# Fitting an antibody to a bacterial VOC domain

How do you grip a surface where charged and greasy side chains sit side by side? The site on this bacterial VOC domain-containing protein spans helix, strand and loop. A binder has to cover its nonpolar patches without stranding the neighboring charges away from water.

Target sequence: MKVTALDHIVLAVDDVERACRFYERVLGMEPRQERPGKWSLHFGANKISLQDARAFPDIARDTVPGSGNFCVLTDTPIDQVVKQLSAESIKIVAGPGERSGAAGAILSVYFRDPDGNLVEVSNQL

Starting antibody Fv: VH: EVQLVQSGPEVKKPGASIKVSCRASGYTFTYVSITWVRQAPGQGLEWMGWIQPKYGGTNSAQKFQGRVTMTTDTSTSTAYMEVRSLRSDDTAVYYCARDALDISTGYSMYYWGQGTLVTVSS VL: DIVMTQSPLSLPVTLGQPASISCRSSRGLPEDDIFSVFNWFQQRPGQSPRRLIHNISNRDSGVPDRFSGSGSRTDFTLKISRVEAEDVGVYYCMQTLGEPDTFGQGTKVEIK

Here is the predicted structure of the unmutated complex.
Amino acid sequence: MKVTALDHIVLAVDDVERACRFYERVLGMEPRQERPGKWSLHFGANKISLQDARAFPDIARDTVPGSGNFCVLTDTPIDQVVKQLSAESIKIVAGPGERSGAAGAILSVYFRDPDGNLVEVSNQL
Amino acid sequence: EVQLVQSGPEVKKPGASIKVSCRASGYTFTYVSITWVRQAPGQGLEWMGWIQPKYGGTNSAQKFQGRVTMTTDTSTSTAYMEVRSLRSDDTAVYYCARDALDISTGYSMYYWGQGTLVTVSS
Amino acid sequence: DIVMTQSPLSLPVTLGQPASISCRSSRGLPEDDIFSVFNWFQQRPGQSPRRLIHNISNRDSGVPDRFSGSGSRTDFTLKISRVEAEDVGVYYCMQTLGEPDTFGQGTKVEIK
């Protein structure tokens, strides 16, 4: 068996509607309702499935909001990412700074979503 | 060496405004957020909010929204925090702190200013 | 808002004896986060706060090894293995997971 790609992950949140509004507004992700009460955030060839942490967990045992930590790439230059985060009153908790990505060095900034999940936004260097 | 040097103590009457300054040195000011915290006499620490210097993005605690303005002057590496419509319960020591930069460790409020006492009395 | 609750609020200690301060958060804090969401501060009389411990258990530079932090999720502890006269002051826990950032009420440590 050989895995070929990451298709999606699950992110625990306290408020699915709030998470959808945040990720759509801030990162340009597309919220889609997969079925009644089940929402996902689509971007590129991937998605993030949202889990209501106040409902009992369905996939990961002991999921806590704020435990998420993921990186997404953008063609938006990092200085413009900082400007857009600033316009949204989102605090950058680390960066800009160089990190190691899957395809080599990346230039990253970090911030938290409304549930405290850590989001890294990067330019491929 | 990173330093945050604040303006001196002030006495104000109710209804006045106060603008506290925080001059930063020893690092690149433009991207690193400055956080404001206050402490009323004999009381604990209270987070007020932060400002991102380059683009001016801010957020503040709900109780201060509408009364507090945070600004920066990047040419002098100085952050400002203004409280309008002062009340006696705004009497406190006001601190600035450098909040986030170290991508590896030690991110929250490691560098603090010396504090600025603001006394609001008639 | 995430509420941080410290216990005790007043802690008289004998020189050379251990001291322990508890902090409880109103919601779970992640312990595997690479950025600090839980810190301990010391405020000596008449001074600005000083960060002692970042990210639950990591001592900051220049902090004596008699200070240690531990805990996970909602329950956190600061310990002083042998209290010294210079340890007098107020100790605060703080969370930065969700805005507004919040502090505990403070624990006043004094020599009895």

All structures and binding effects here are computed, and only experiments could confirm them. Residues are numbered sequentially along each chain. Each variant is compared with the parent sequence, the best design up to that point.

1. What happens with heavy G57R and light L97I? Prediction: the variant underperforms badly in silico, with no reliable pose. In the parent, heavy G57 in CDR-H2 hydrogen-bonds through its backbone to target S86, and light L97 in CDR-L3 rests against target R112 and G116. Arginine may crowd a close backbone approach, though the reshaped light-chain side chain could also contribute.

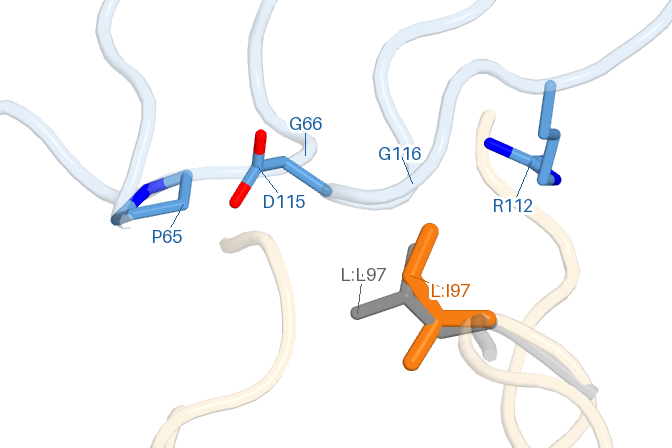
Light L97I near target R112 and G116, overlaid on the parent pose, with the old side chain gray, the new one orange and target residues blue. In every panel, a dashed line is a polar contact in that particular model; the text follows the consensus of the predictions, so the two can differ.

2. How do heavy Y55F and light D33E fare? Prediction: the modelled interface deteriorates sharply, leaving the pose uncertain. Heavy Y55 lies against D79, V82 and K83 on the target helix and hydrogen-bonds to D79. Phenylalanine keeps the ring but lacks the hydroxyl, a plausible cost. Light D33 has no stable contact here, but its replacement cannot be ruled out as a cause.

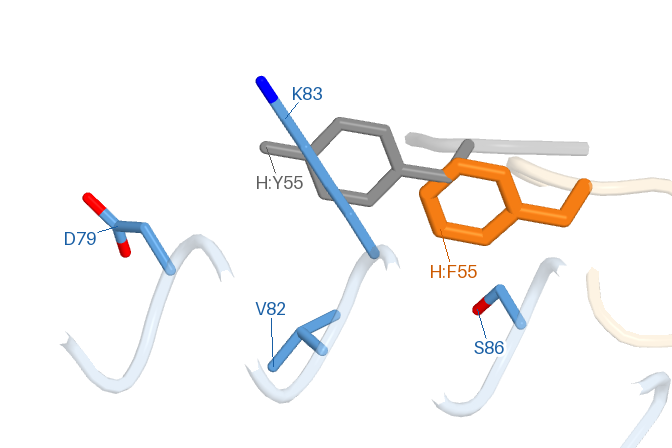
Heavy Y55F beside target D79, V82, K83 and S86.

3. What about heavy Y55L with light R27Y? Prediction: affinity falls steeply in the model, and no dependable pose emerges. Leucine offers the helix neither ring nor hydroxyl. Light R27, in CDR-L1, forms a salt bridge with target D14 and hydrogen-bonds to the backbone of target P65 and D115. Neutral tyrosine cannot reproduce that charge pairing.

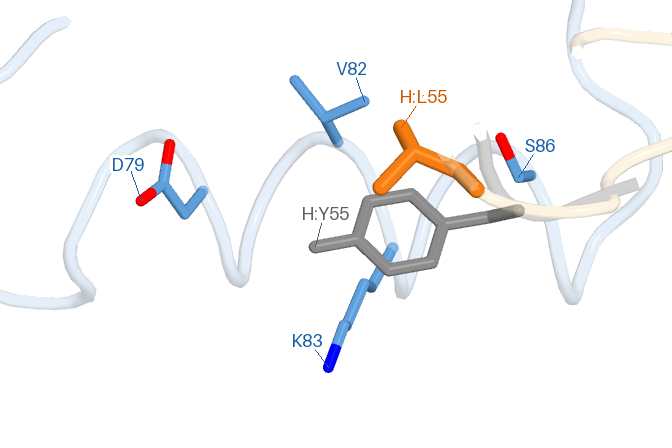
Heavy Y55L with target D79, V82, K83 and S86.

4. Can CDR-H2 take heavy K54Y and Y55F together? Prediction: this pair greatly underperforms in silico. Both parent residues engage target D79, lysine through a salt bridge and tyrosine through a hydrogen bond. The replacements remove the charge from one position and the hydroxyl from the other, which may explain why the antibody finds no convincing placement.

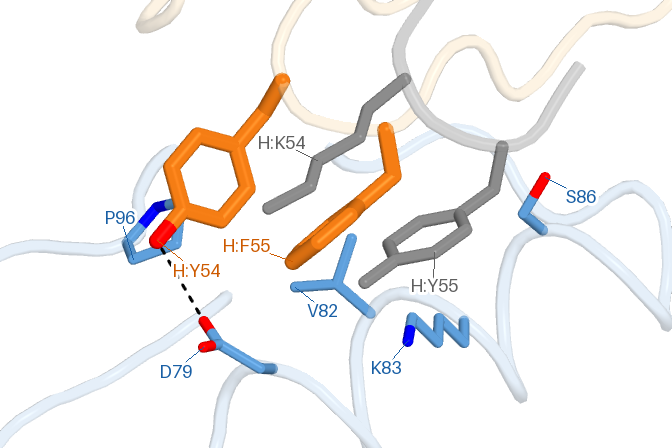
Heavy K54Y and Y55F near target D79, V82 and K83.

5. What do heavy Y31K and W50E do? Prediction: the modelled interface deteriorates severely, with no trustworthy pose. Heavy Y31, in CDR-H1, hydrogen-bonds to target D79 and leans on V82 and P96, while heavy W50 covers target S89, I90 and K91. Opposite charges are available nearby for both new residues, but probably cannot make up for two lost aromatic surfaces.

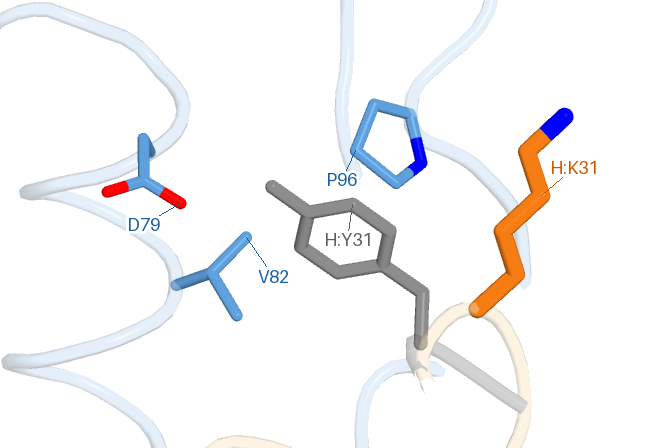
Heavy Y31K near target D79, V82 and P96, overlaid on the parent pose.

6. Where do heavy Q52R and D99P lead? Prediction: computed affinity drops a long way, and the pose is unresolved. Heavy Q52 only grazes target V82 and S86, whereas heavy D99 in CDR-H3 forms a salt bridge with target K91. Proline removes that charge and constrains the backbone, while arginine may be too large for the space beside the helix.

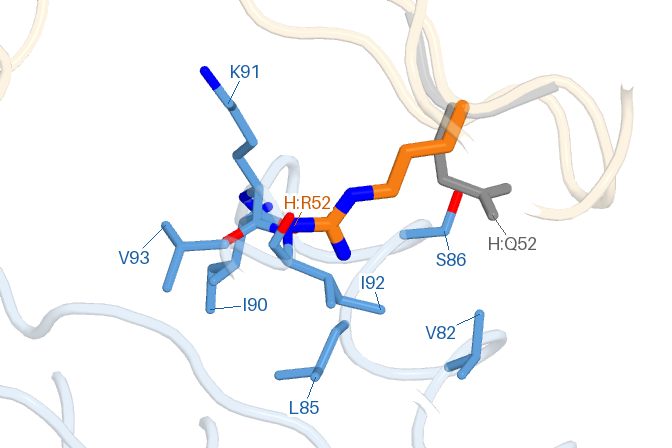
Heavy Q52R near target V82, S86 and K91, overlaid on the parent pose.

7. How does heavy Y55E combine with light E99D? Prediction: the variant underperforms by a wide margin in silico and has no settled pose. Glutamate might pair with target K83, but it gives up the ring and brings a negative charge close to target D79. Shortening light E99, which only brushes target K91, seems the smaller disturbance.

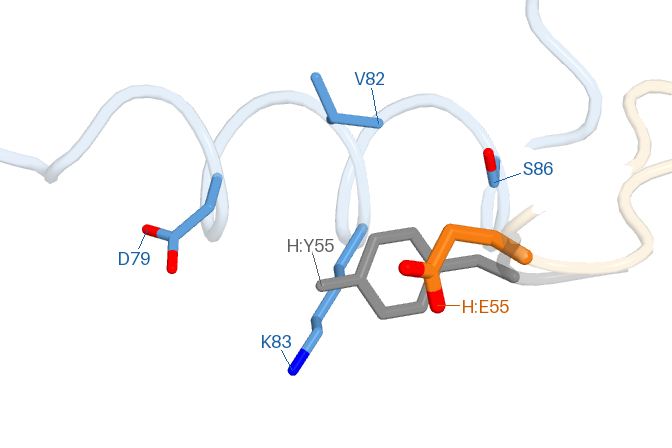
Heavy Y55E beside target D79, V82 and K83.

8. What follows from heavy T58I and N59T? Prediction: the modelled interface is much worse, without a credible pose. Heavy T58 hydrogen-bonds to target S89 through its backbone, and heavy N59 makes only glancing contact with that serine. Isoleucine could in principle keep a backbone bond, so the contacts alone do not explain this result.

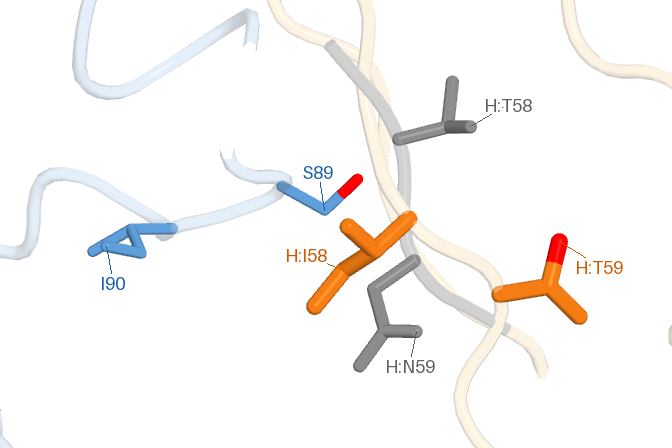
Heavy T58I and N59T near target S89 and I90, overlaid on the parent pose.

9. And heavy T35Q with W50V? Prediction: affinity is computed to fall heavily, and the pose becomes unreliable. Valine is hydrophobic but probably too small to span target S89, I90 and K91 as tryptophan does. Heavy T35 scarcely reaches target K91, and a longer glutamine there could create its own crowding.

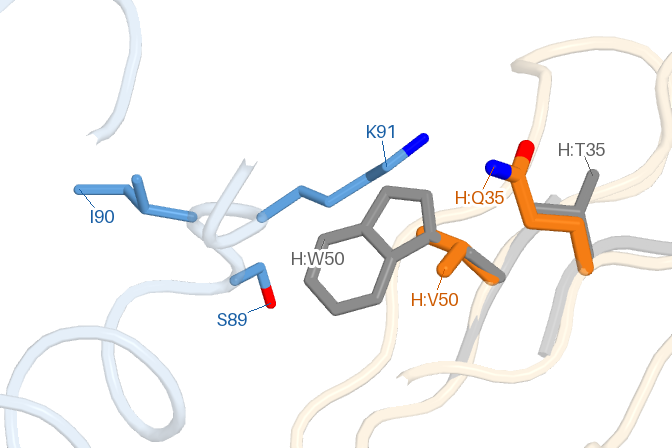
Heavy W50V and T35Q near target S89, I90 and K91, overlaid on the parent pose.

10. What is the effect of heavy Y55R and light R27L? Prediction: the pair falls far short of the parent in silico, with no clear placement. Arginine could attract target D79, but it also approaches the positive K83 and lacks tyrosine's ring. Meanwhile, leucine at light 27 can make neither the salt bridge to target D14 nor side-chain hydrogen bonds.

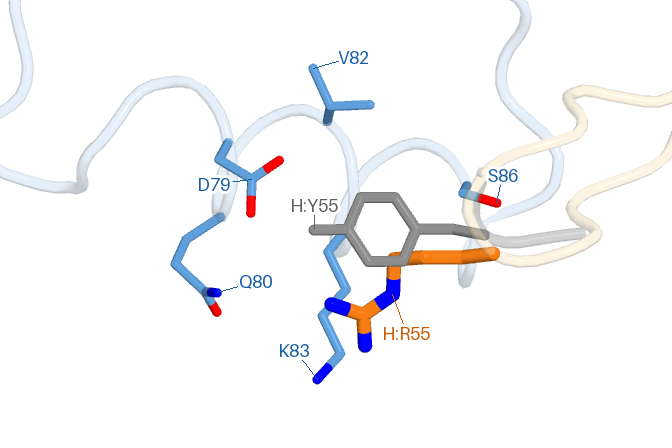
Heavy Y55R near target D79, V82 and K83, overlaid on the parent pose.

11. How do heavy Y107F and light G98L compare? Prediction: the modelled interface improves. Neither original residue has a stable target contact. Now heavy F107 in CDR-H3 meets target A94, and light L98 in CDR-L3 rests on target D115, although light R27 loses its hydrogen bond to the D115 backbone. The added packing plausibly outweighs that loss, but neither replacement can be credited alone. Both enter the parent sequence.

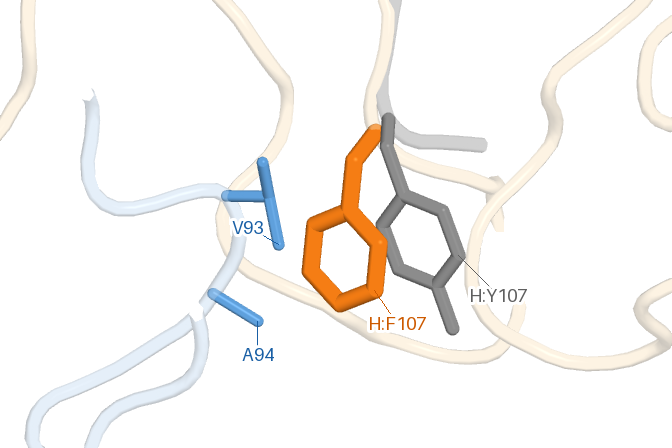
Heavy Y107F beside target V93 and A94.

12. What do heavy K54Y and Y55F do in this new parent? Prediction: computed affinity again falls sharply, with no dependable pose. The salt bridge and hydroxyl directed at target D79 are removed as before. Extra packing elsewhere apparently does not compensate.

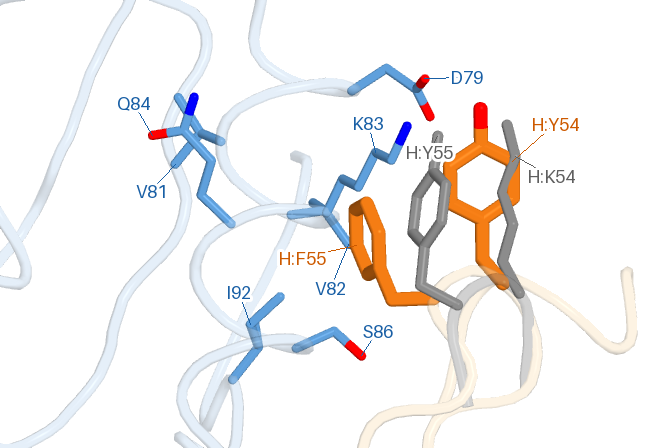
Heavy K54Y and Y55F near target D79, V82 and K83, overlaid on the parent pose.

13. What comes of heavy G57H and I103Q? Prediction: the variant greatly underperforms in silico and cannot be placed reliably. Histidine, like arginine earlier, adds bulk where glycine's backbone bonds to target S86. In CDR-H3, heavy I103 lies against target R99 in this parent, and polar glutamine may suit that packing less well. Either could be responsible.

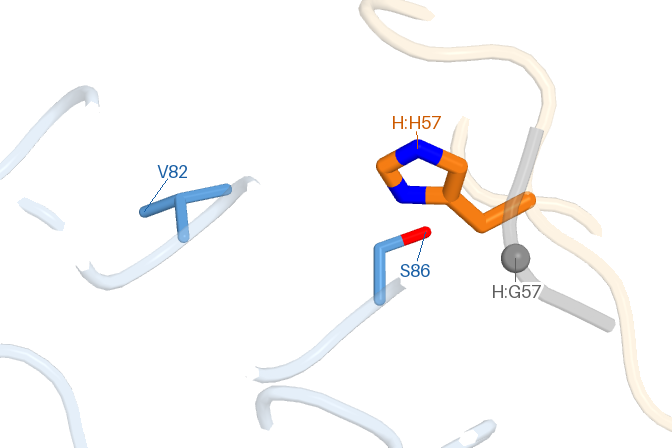
Heavy G57H next to target V82 and S86.

14. What about heavy L101N with light L97V? Prediction: modelled affinity rises. Light V97 keeps leucine's contacts with target R112 and G116 and adds P65, which light L98 now reaches too. Light R27 gives up its hydrogen bond to the P65 backbone. The shorter valine may let CDR-L3 settle closer. Heavy 101 has no consistent contact before or after, though it could influence loop shape. Both replacements are carried forward.

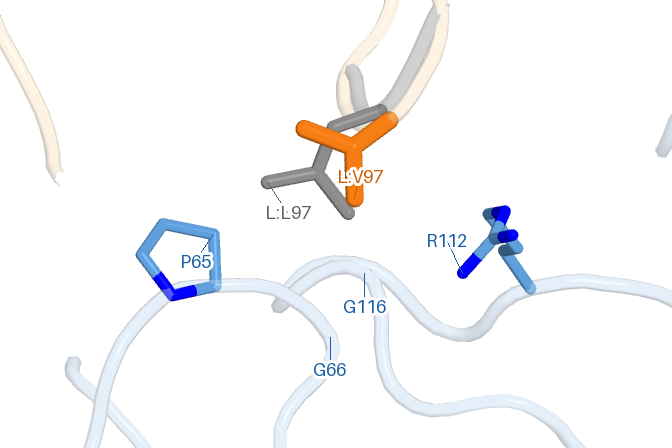
Light L97V among target P65, G66, R112 and G116.

15. How does the parent respond to heavy I103P and light I34N? Prediction: the modelled interface deteriorates greatly. Heavy I103 now sits on target G95, whereas proline only skims R99. Light I34 packs against target L118, and asparagine makes no lasting contact. The pose shifts, separating light V97 and L98 from target P65 and removing heavy Y55's packing on D79. Lost nonpolar contact and a stiffer CDR-H3 may both contribute.

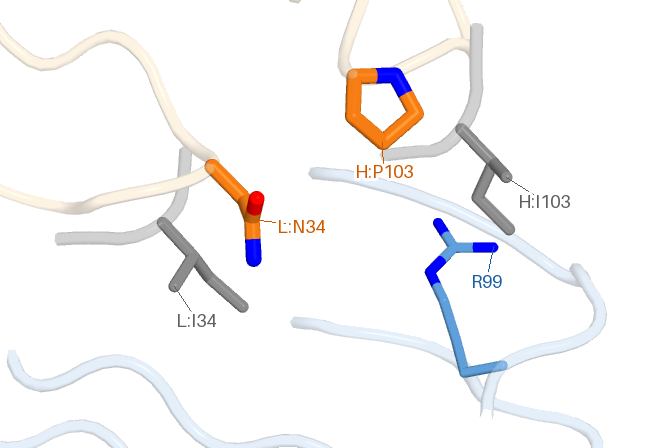
Heavy I103P and light I34N with target R99, the parent overlaid on the variant's pose.

16. What happens with light F35Q and N58K? Prediction: affinity falls substantially in the model. Light F35, in CDR-L1, nestles against target A94, Y110 and L118. Glutamine instead touches target V93 and hydrogen-bonds to R112, while light I34 picks up Y110. Packing of heavy Y55 on target D79 and light V97 on P65 disappears. A hydrogen bond seems poor compensation for the buried ring, although light 58 also changes, without stable contact either way.

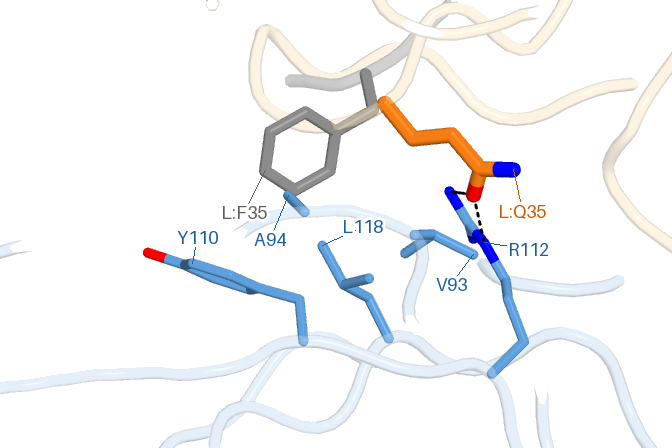
Light F35Q near target V93, A94, Y110, R112 and L118.

The best design is variant 14, carrying heavy L101N and Y107F with light L97V and G98L. It outperforms the starting antibody in silico, and its predicted interface is moderately confident.

Final sequence: VH: EVQLVQSGPEVKKPGASIKVSCRASGYTFTYVSITWVRQAPGQGLEWMGWIQPKYGGTNSAQKFQGRVTMTTDTSTSTAYMEVRSLRSDDTAVYYCARDANDISTGFSMYYWGQGTLVTVSS VL: DIVMTQSPLSLPVTLGQPASISCRSSRGLPEDDIFSVFNWFQQRPGQSPRRLIHNISNRDSGVPDRFSGSGSRTDFTLKISRVEAEDVGVYYCMQTVLEPDTFGQGTKVEIK

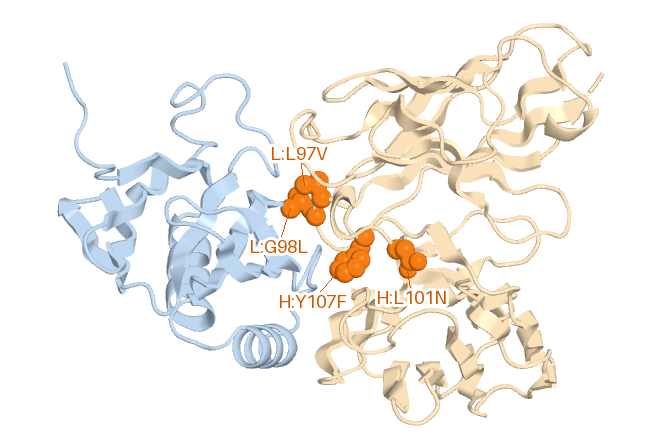
The final complex, with the target pale blue, the antibody pale orange and side chains that differ from the start shown as orange spheres.

So what does this target want? Every variant changes two residues, so the preferences at single positions are inferences. Along the target helix, the predictions favor tyrosines at heavy 31 and 55, combining packing with hydrogen bonds to D79, and a positive heavy K54 beside them. They also favor a tiny heavy G57 by target S86, an undisturbed heavy T58 by S89, and the broad ring of heavy W50 over S89 to K91.

Across target A94, G95, Y110 and L118, the predictions favor nonpolar side chains: heavy I103 and F107, and light I34 and F35. Compact light V97 and aliphatic L98 suit the target loops around P65 and D115. Salt bridges complete the final model, linking light R27 to target D14, light D33 to R112, and framework light R73 to D62.

The predictions argue against bulk at heavy 57, stripping D79 of its partners, and trading packed rings for small or polar side chains. The favorable variants keep those features and add modest nonpolar contact nearby.